The target is a polyketide cyclase from unclassified Bacillota.

Target sequence: MKYICESWIDCDRDTVIKLYTDFSLYSRWQPNFASVERFAGEDFQPGFHGVLNFHGDNKVRMEMFVEENHLPDHISCVYQVADVWNRCIDNFEEVDGRTHWLMDVEFRFKEDMTVHGELFQQATQKGMDMFRDFVMESLESPR

Starting binder: MKKRFLRFFFPFWFYIALIVYLAYRRGFDVTEIRDDNGGFYFVFNVDEDESIDEVYEKILEYLE

A model of the two together, with the target as the first chain:
Amino acid sequence: MKYICESWIDCDRDTVIKLYTDFSLYSRWQPNFASVERFAGEDFQPGFHGVLNFHGDNKVRMEMFVEENHLPDHISCVYQVADVWNRCIDNFEEVDGRTHWLMDVEFRFKEDMTVHGELFQQATQKGMDMFRDFVMESLESPR
Amino acid sequence: MKKRFLRFFFPFWFYIALIVYLAYRRGFDVTEIRDDNGGFYFVFNVDEDESIDEVYEKILEYLE
């Protein structure tokens, strides 16, 4: 299952990427996020292997791998829980001082989940919207 | 008679897709995800005698 989501962020690309590639900020825009466990590699660099943990759902251990890092242009990350596999390729373009963020999303399930495709796309778009809102809040109140 | 349950979620987007998939594998159908002020609600159709916490625990048992 594949789809594309897009967002425009009223912020320069370098700042967007700095905020997006910082695990210490994840709980600021993904409030259910609890922690990252690091097993190999450097944060957001190829060869990274970690586990993302979530409050109240200690059975969800989301593995994260970084496939490629060609920032500020794009970064490719893979997430996995049980038999669900997800690759997100984040593409960033700066246009007139604003960032165009395009996420190329692939999910692999052991079942045909095509009927739920709109739910998955809505979920991805909401995550992108929450990050955009976090960026805008950070610019208003730099802490 | 079926009940509709809502679970509030502040998602990492993969997490939402994971829950929809796990629910499907456990025989629960997520019929709707509602967007609300900074979070998501899952809507399940379940039997009258099930609570949302019991349904959610059954969904997560797949990860064991």

None of these binders has been made or assayed; all structures and binding effects are computed predictions.

## Mutant 1

Which way does predicted affinity move with F12->N + A17->I + D29->F?

Result: It stays about level, so the starting binder remains the parent. N12 gives up packing on target L52, M62 and Y79 but hydrogen-bonds to Q30. The larger I17 adds target F109 and A123, and F29 lies against V115 and H116. Gains and losses may cancel.

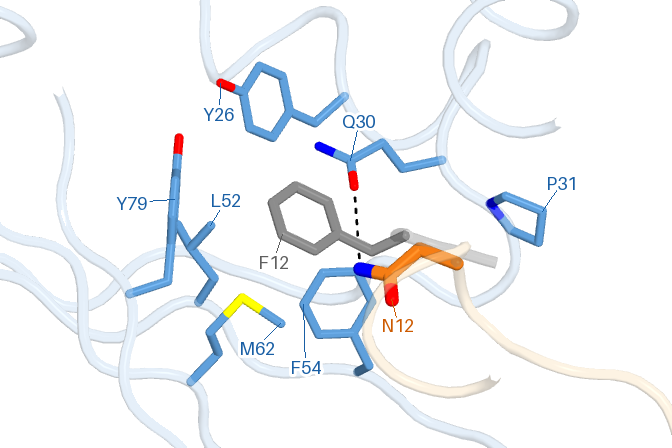
F12->N near target Q30, F54 and Y79, with the old side chain gray, the new one orange and target residues blue. Here and below, any dashes link polar atoms that lie close in one sampled model; the text follows the consensus of the predictions, so the two can differ.

## Mutant 2

Does V20->I + E64->Q give the target a stronger predicted partner than the parent?

Result: No, an equivalent one, and the parent stays. In the binder's first helix, I20 meets target H116 and F120 just as valine did. Neutral Q64 still touches target K59 but loses the salt bridge, which suggests that this terminal charge pair matters little.

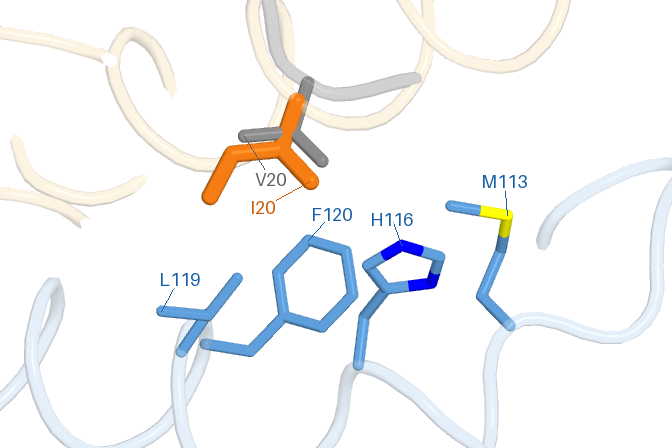
V20->I near target H116, L119 and F120.

## Mutant 3

Suppose only mutants predicted to bind better merit keeping. Does F12->N + L18->T qualify?

Result: It doesn't; predicted binding falls, and no reliable pose emerges. L18 rests on target V60, V81 and V84, a greasy patch probably ill-suited to small, polar threonine. Since mutant 1 tolerates N12, suspicion falls on T18.

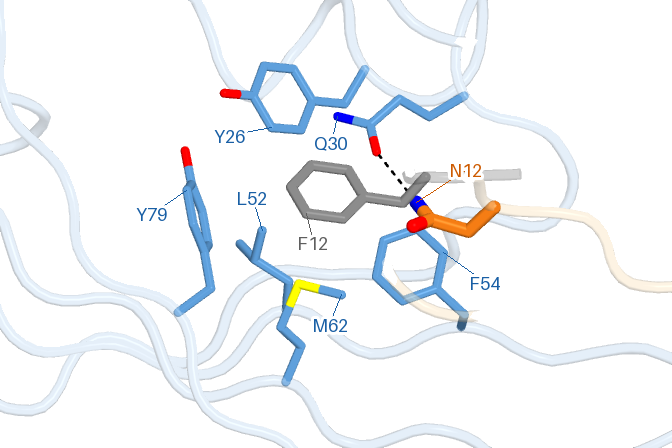
F12->N near target Q30, F54 and M62.

## Mutant 4

How is F9->D + Y15->I + V20->I expected to fare against the parent?

Result: About equally, so nothing carries forward. D9 makes a backbone hydrogen bond to target N32. I15 trades tyrosine's hydrogen bond to target D57 for packing on M62, and I20 adds L119. The binder's F10 also shifts from target P31 toward F54 and V60.

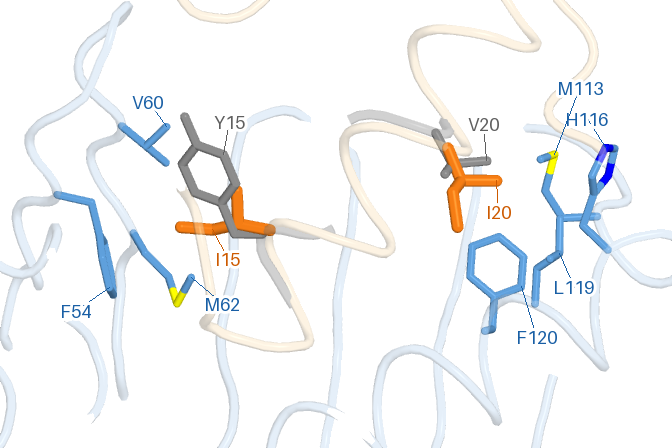
Y15->I and V20->I near target F54, V60, L119 and F120.

## Mutant 5

In which direction does F12->N + F14->Q + A17->I move modelled affinity?

Result: Upward, making this the new parent. Q14 sheds much of phenylalanine's packing but keeps target M62 and Y79 and hydrogen-bonds to N86. N12 bonds to target Q30, while I17 reaches F109 and A123. Amides may suit the polar groups lining this largely hydrophobic pocket. Mutant 1 shares N12 and I17, hinting at a role for Q14, but also carries F29, so the comparison is imperfect.

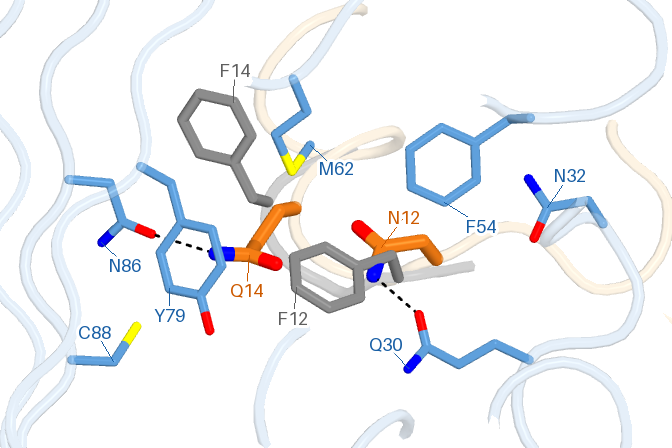
F14->Q and F12->N near target Q30, Y79 and N86.

## Mutant 6

Would the model rate F10->L + F40->W + L63->F a stronger partner?

Result: No, a comparable one, and the parent stands. L10 loses a backbone hydrogen bond to target N32, W40 meets K126 as before, and F63 swaps K59 for N58 while keeping V60. The larger rings seem to find little extra surface to cover.

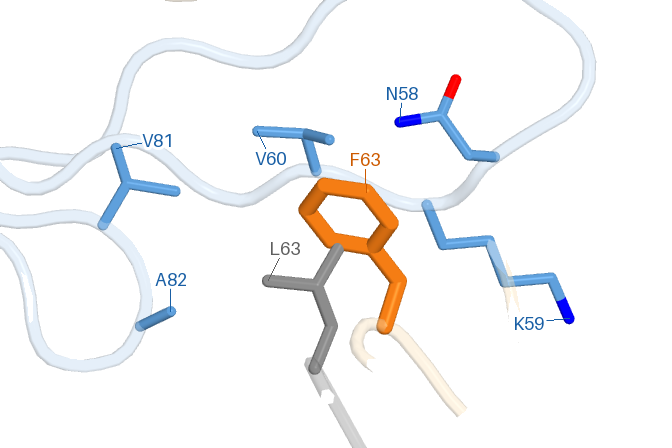
L63->F near target N58, K59 and V60.

## Mutant 7

Does W13->T + E32->I + L63->W qualify as a predicted improvement?

Result: It doesn't; computed binding drops sharply, and the pose is uncertain. The parent's W13 fills a pocket between target strand residues C88, M103, V105 and F107 and helix residues A123, T124 and G127. Threonine would probably leave it largely empty, though the other edits may contribute.

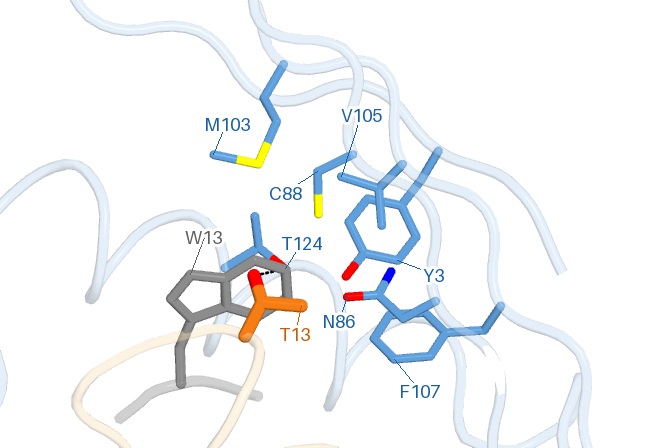
W13->T near target C88, M103 and F107.

## Mutant 8

How does Y15->T + Y21->H + E57->P compare with the parent in the prediction?

Result: It fares far worse. H21 keeps target V84 and F109 but loses tyrosine's hydrogen bond to D83 and its packing on E111 and M113. T15 only grazes target V60. Binder position 57 makes no lasting contact, but proline could disrupt the second helix.

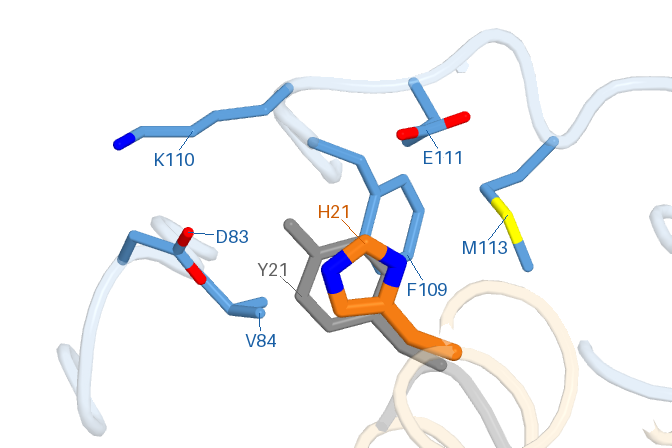
Y21->H near target D83, V84 and F109.

## Mutant 9

Where does predicted affinity go with F9->D + Y15->I + D29->F?

Result: Up, and all three edits carry forward. D9 forms backbone hydrogen bonds with target N32 and D57, despite nearing D57's negative charge. I15 adds target F54 to V60, and F29 replaces a hydrogen bond to H116 with packing on V115 and H116. Each edit appeared earlier in a neutral mutant, so the combination or the changed parent probably matters.

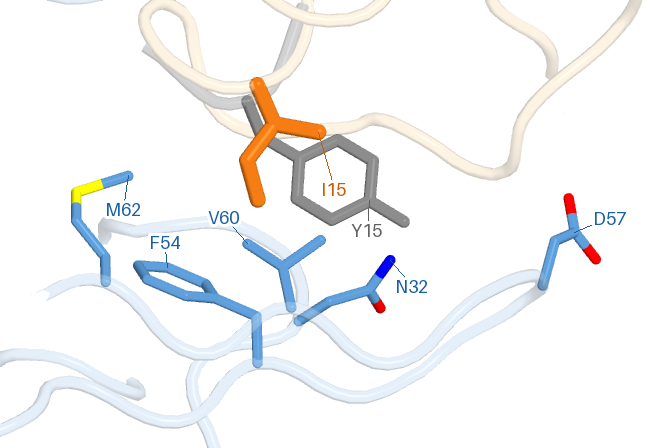
Y15->I near target F54 and V60.

## Mutant 10

Is R7->K + N12->G + W13->I predicted to offer the target a stronger partner?

Result: No, a much weaker one, without a dependable pose. Glycine has no side chain to bond with target Q30, and isoleucine, though hydrophobic, is probably too small for W13's pocket. The binder's R7 only brushes target D57, making that edit a less likely cause.

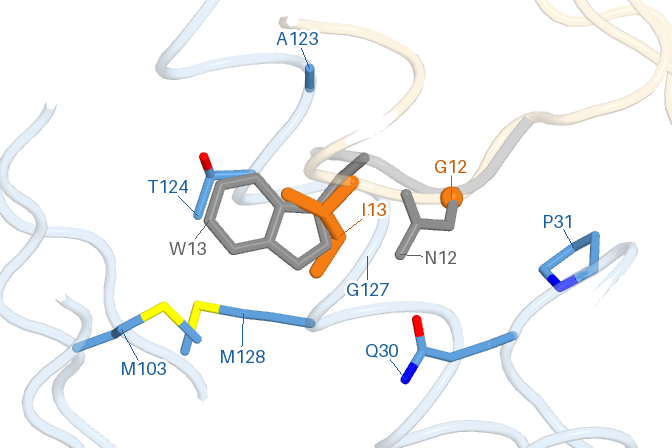
W13->I and N12->G near target Q30, M103 and T124.

## Mutant 11

If better modelled binding is the requirement, does D9->G + L18->F + V20->P pass?

Result: It doesn't; modelled binding falls steeply, and the binder cannot be placed reliably. Proline could break the first helix where V20 meets target H116 and F120. F18 might crowd target V81, and G9 might loosen the loop that bonds to N32 and D57.

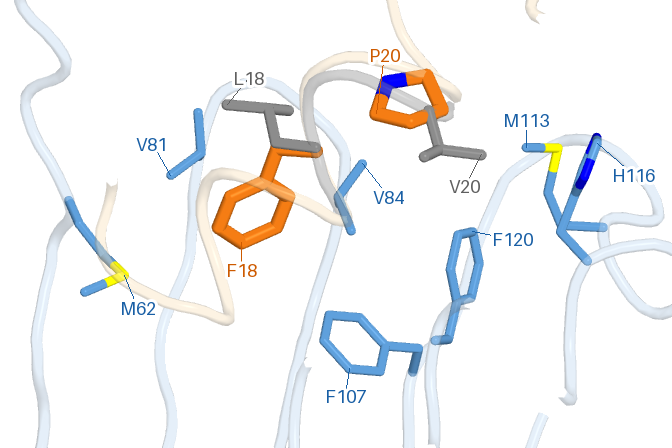
L18->F and V20->P near target V81, H116 and F120.

## Mutant 12

How should F8->A + P11->L + I17->L fare, going by the model?

Result: Far worse than the parent. L17 loses target F109, suggesting that isoleucine's branching fits better. Binder positions 8 and 11 have little contact either way, yet nearby D9 loses its backbone bonds to target N32 and D57, so the loop may have shifted.

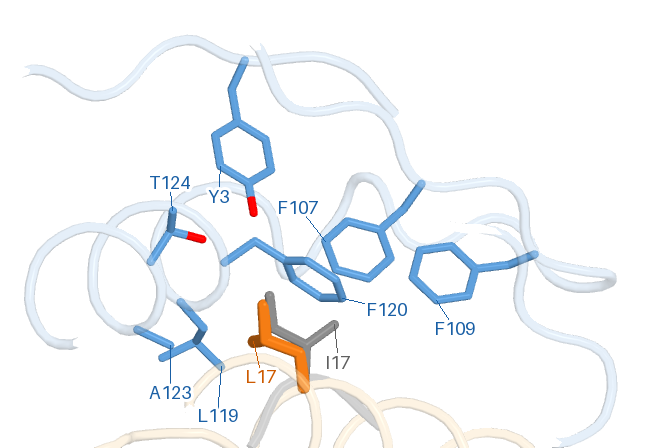
I17->L near target F107, F109 and F120.

## Mutant 13

Which way does F10->L + I33->F shift computed affinity?

Result: Upward, so this becomes the parent. L10 keeps target P31, adds M130 and makes the backbone bond to N32 that the binder's D9 gives up. On the binder's second strand, F33 extends from target L119 to Q122 and A123, plausibly covering that helix better with its flat ring.

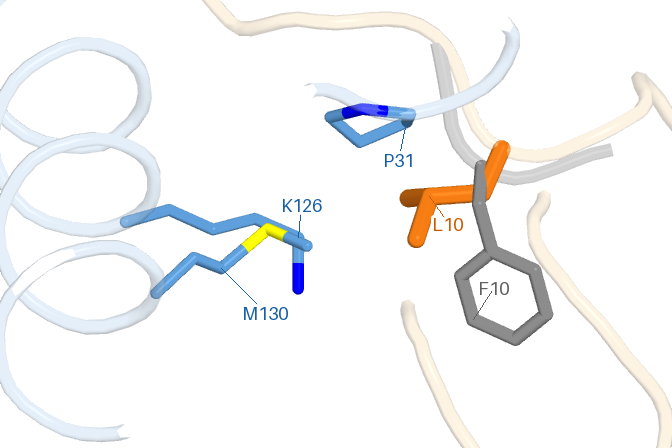
F10->L near target P31 and M130.

## Mutant 14

Does P11->L + V20->I + F44->V make a stronger partner in the model?

Result: Yes, and it replaces the parent. The contacts explain little: L11 only skims target P31, I20 keeps H116, L119 and F120, and V44 has no stable target contact. The binder's I16 does gain target K126, so a subtle change in fit is possible.

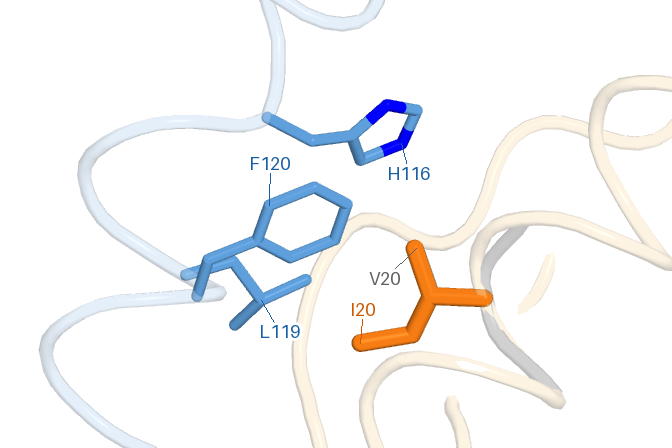
V20->I near target H116, L119 and F120.

## Mutant 15

Does L18->T + R25->K earn a place by improving predicted binding?

Result: It doesn't; predicted binding declines. K25 keeps the salt bridge to target D83 but loses the one to E111, a gap that arginine's broader charged group may span more easily. T18 still touches target V81 but offers less hydrophobic surface.

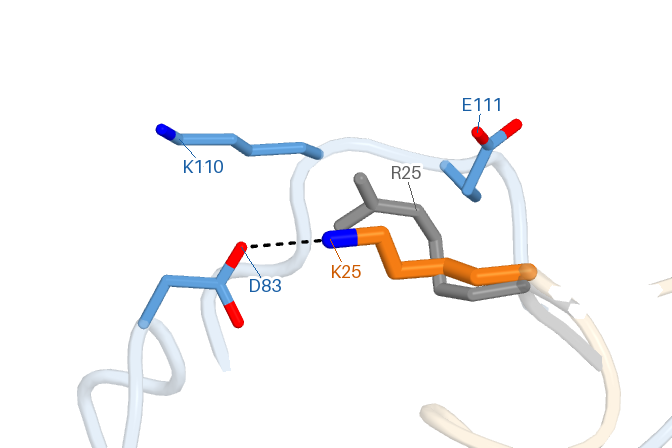
R25->K near target D83 and E111.

## Mutant 16

How does R25->Y + F29->Y measure up to the parent in the calculation?

Result: It fares much worse. Uncharged Y25 touches target E111 but forms no salt bridge with it or D83. Y29 retains phenylalanine's contacts with target V115 and H116, so the missing charge is the likelier cause.

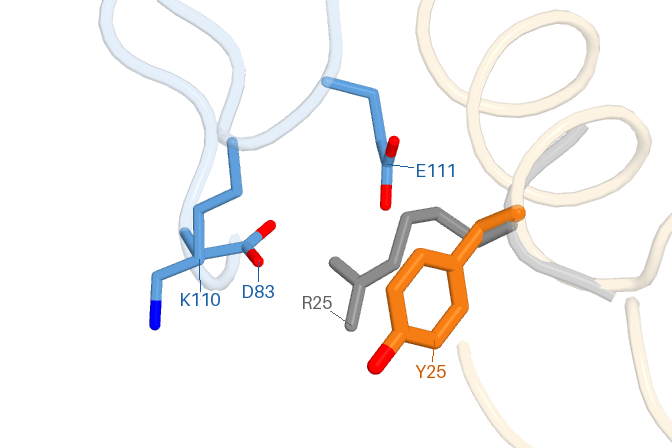
R25->Y near target D83 and E111.

## Mutant 17

What direction does predicted affinity take with Q14->D + Y21->E + L60->I?

Result: Sharply downward, with no trustworthy pose. E21 would replace a ring that packs on target V84, F109 and M113 with a negative charge near D83 and E111. D14 would probably bury another charge by target M62 and Y79. The edit at binder position 60, beside target N58, looks milder.

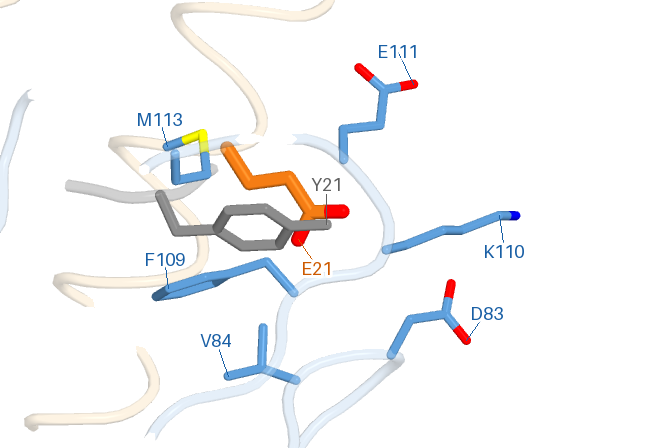
Y21->E near target D83, F109 and E111.

## Mutant 18

Should W13->D + L60->Y give the target a stronger partner, according to the prediction?

Result: No, a far weaker one. D13 still touches target A123, T124 and G127 but loses C88, M103, V105 and F107, probably leaving a cavity beside a poorly solvated charge. Y60 meets target N58 as leucine did.

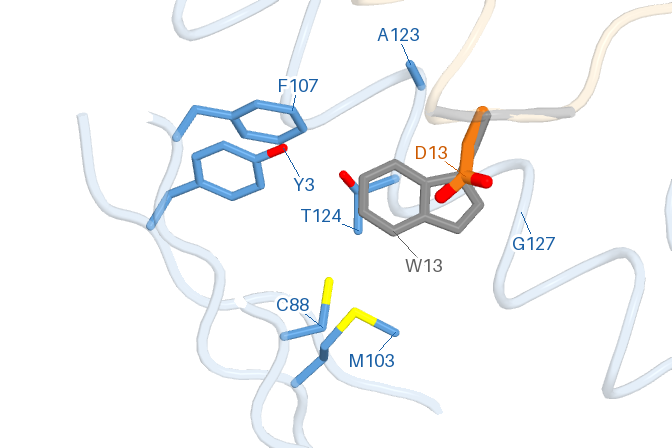
W13->D near target M103, F107 and T124.

## Mutant 19

Does L11->I + F29->M + F33->Y meet the bar of better computed binding?

Result: It doesn't; computed binding drops heavily. M29 loses target V115 and H116, and Y33 loses L119, Q122 and A123, which the binder's F42 partly covers instead. I11 makes only glancing contact. The binder's sheet seems to have moved, though the responsible edit is unclear.

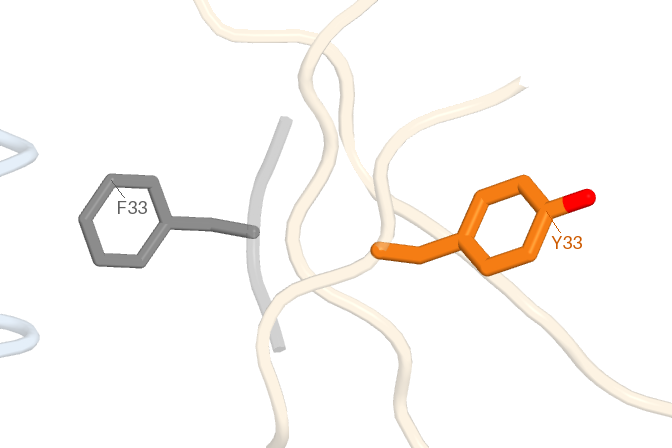
F33->Y, with the old binder laid onto the new pose and no target residue close enough to draw.

## What the predictions favor

The best design is mutant 14, which accumulates the edits of mutants 5, 9, 13 and 14. It has a confidently modelled interface and is predicted to bind far better than the starting binder.

Final binder: MKKRFLRFDLLNWQIIILIIYLAYRRGFFVTEFRDDNGGFYFVVNVDEDESIDEVYEKILEYLE

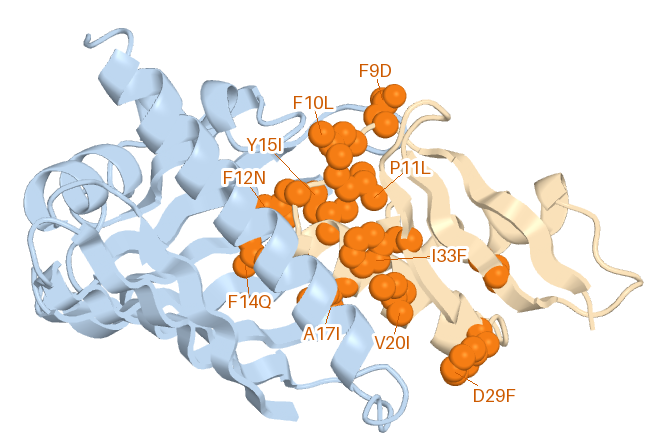
The final complex, with the target pale blue, the binder pale orange and side chains that differ from the start as orange spheres.

The predictions favor an interface built on the binder's first helix, with large, aromatic W13 in the pocket around target M103 and F107. Beside it, neutral amides N12 and Q14 hydrogen-bond to target Q30 and N86. Aliphatic I15, I17, L18 and I20 cover hydrophobic patches at target F54, V81 and F120. Y21 supplies both a ring and a hydrogen bond to target D83, while positively charged R25 bridges D83 and E111.

At the edges, the models favor binder F29 and F33 against the target's V115 to A123 stretch, and a binder loop at D9 and L10 whose backbone bonds to target D57 and N32.

They disfavor mutants that shrink W13, put acids at binder positions 13, 14 or 21, place threonine at 18, replace Y21 or R25, or insert proline into a helix. Because every edit is tested alongside others, these preferences for individual positions remain inferences.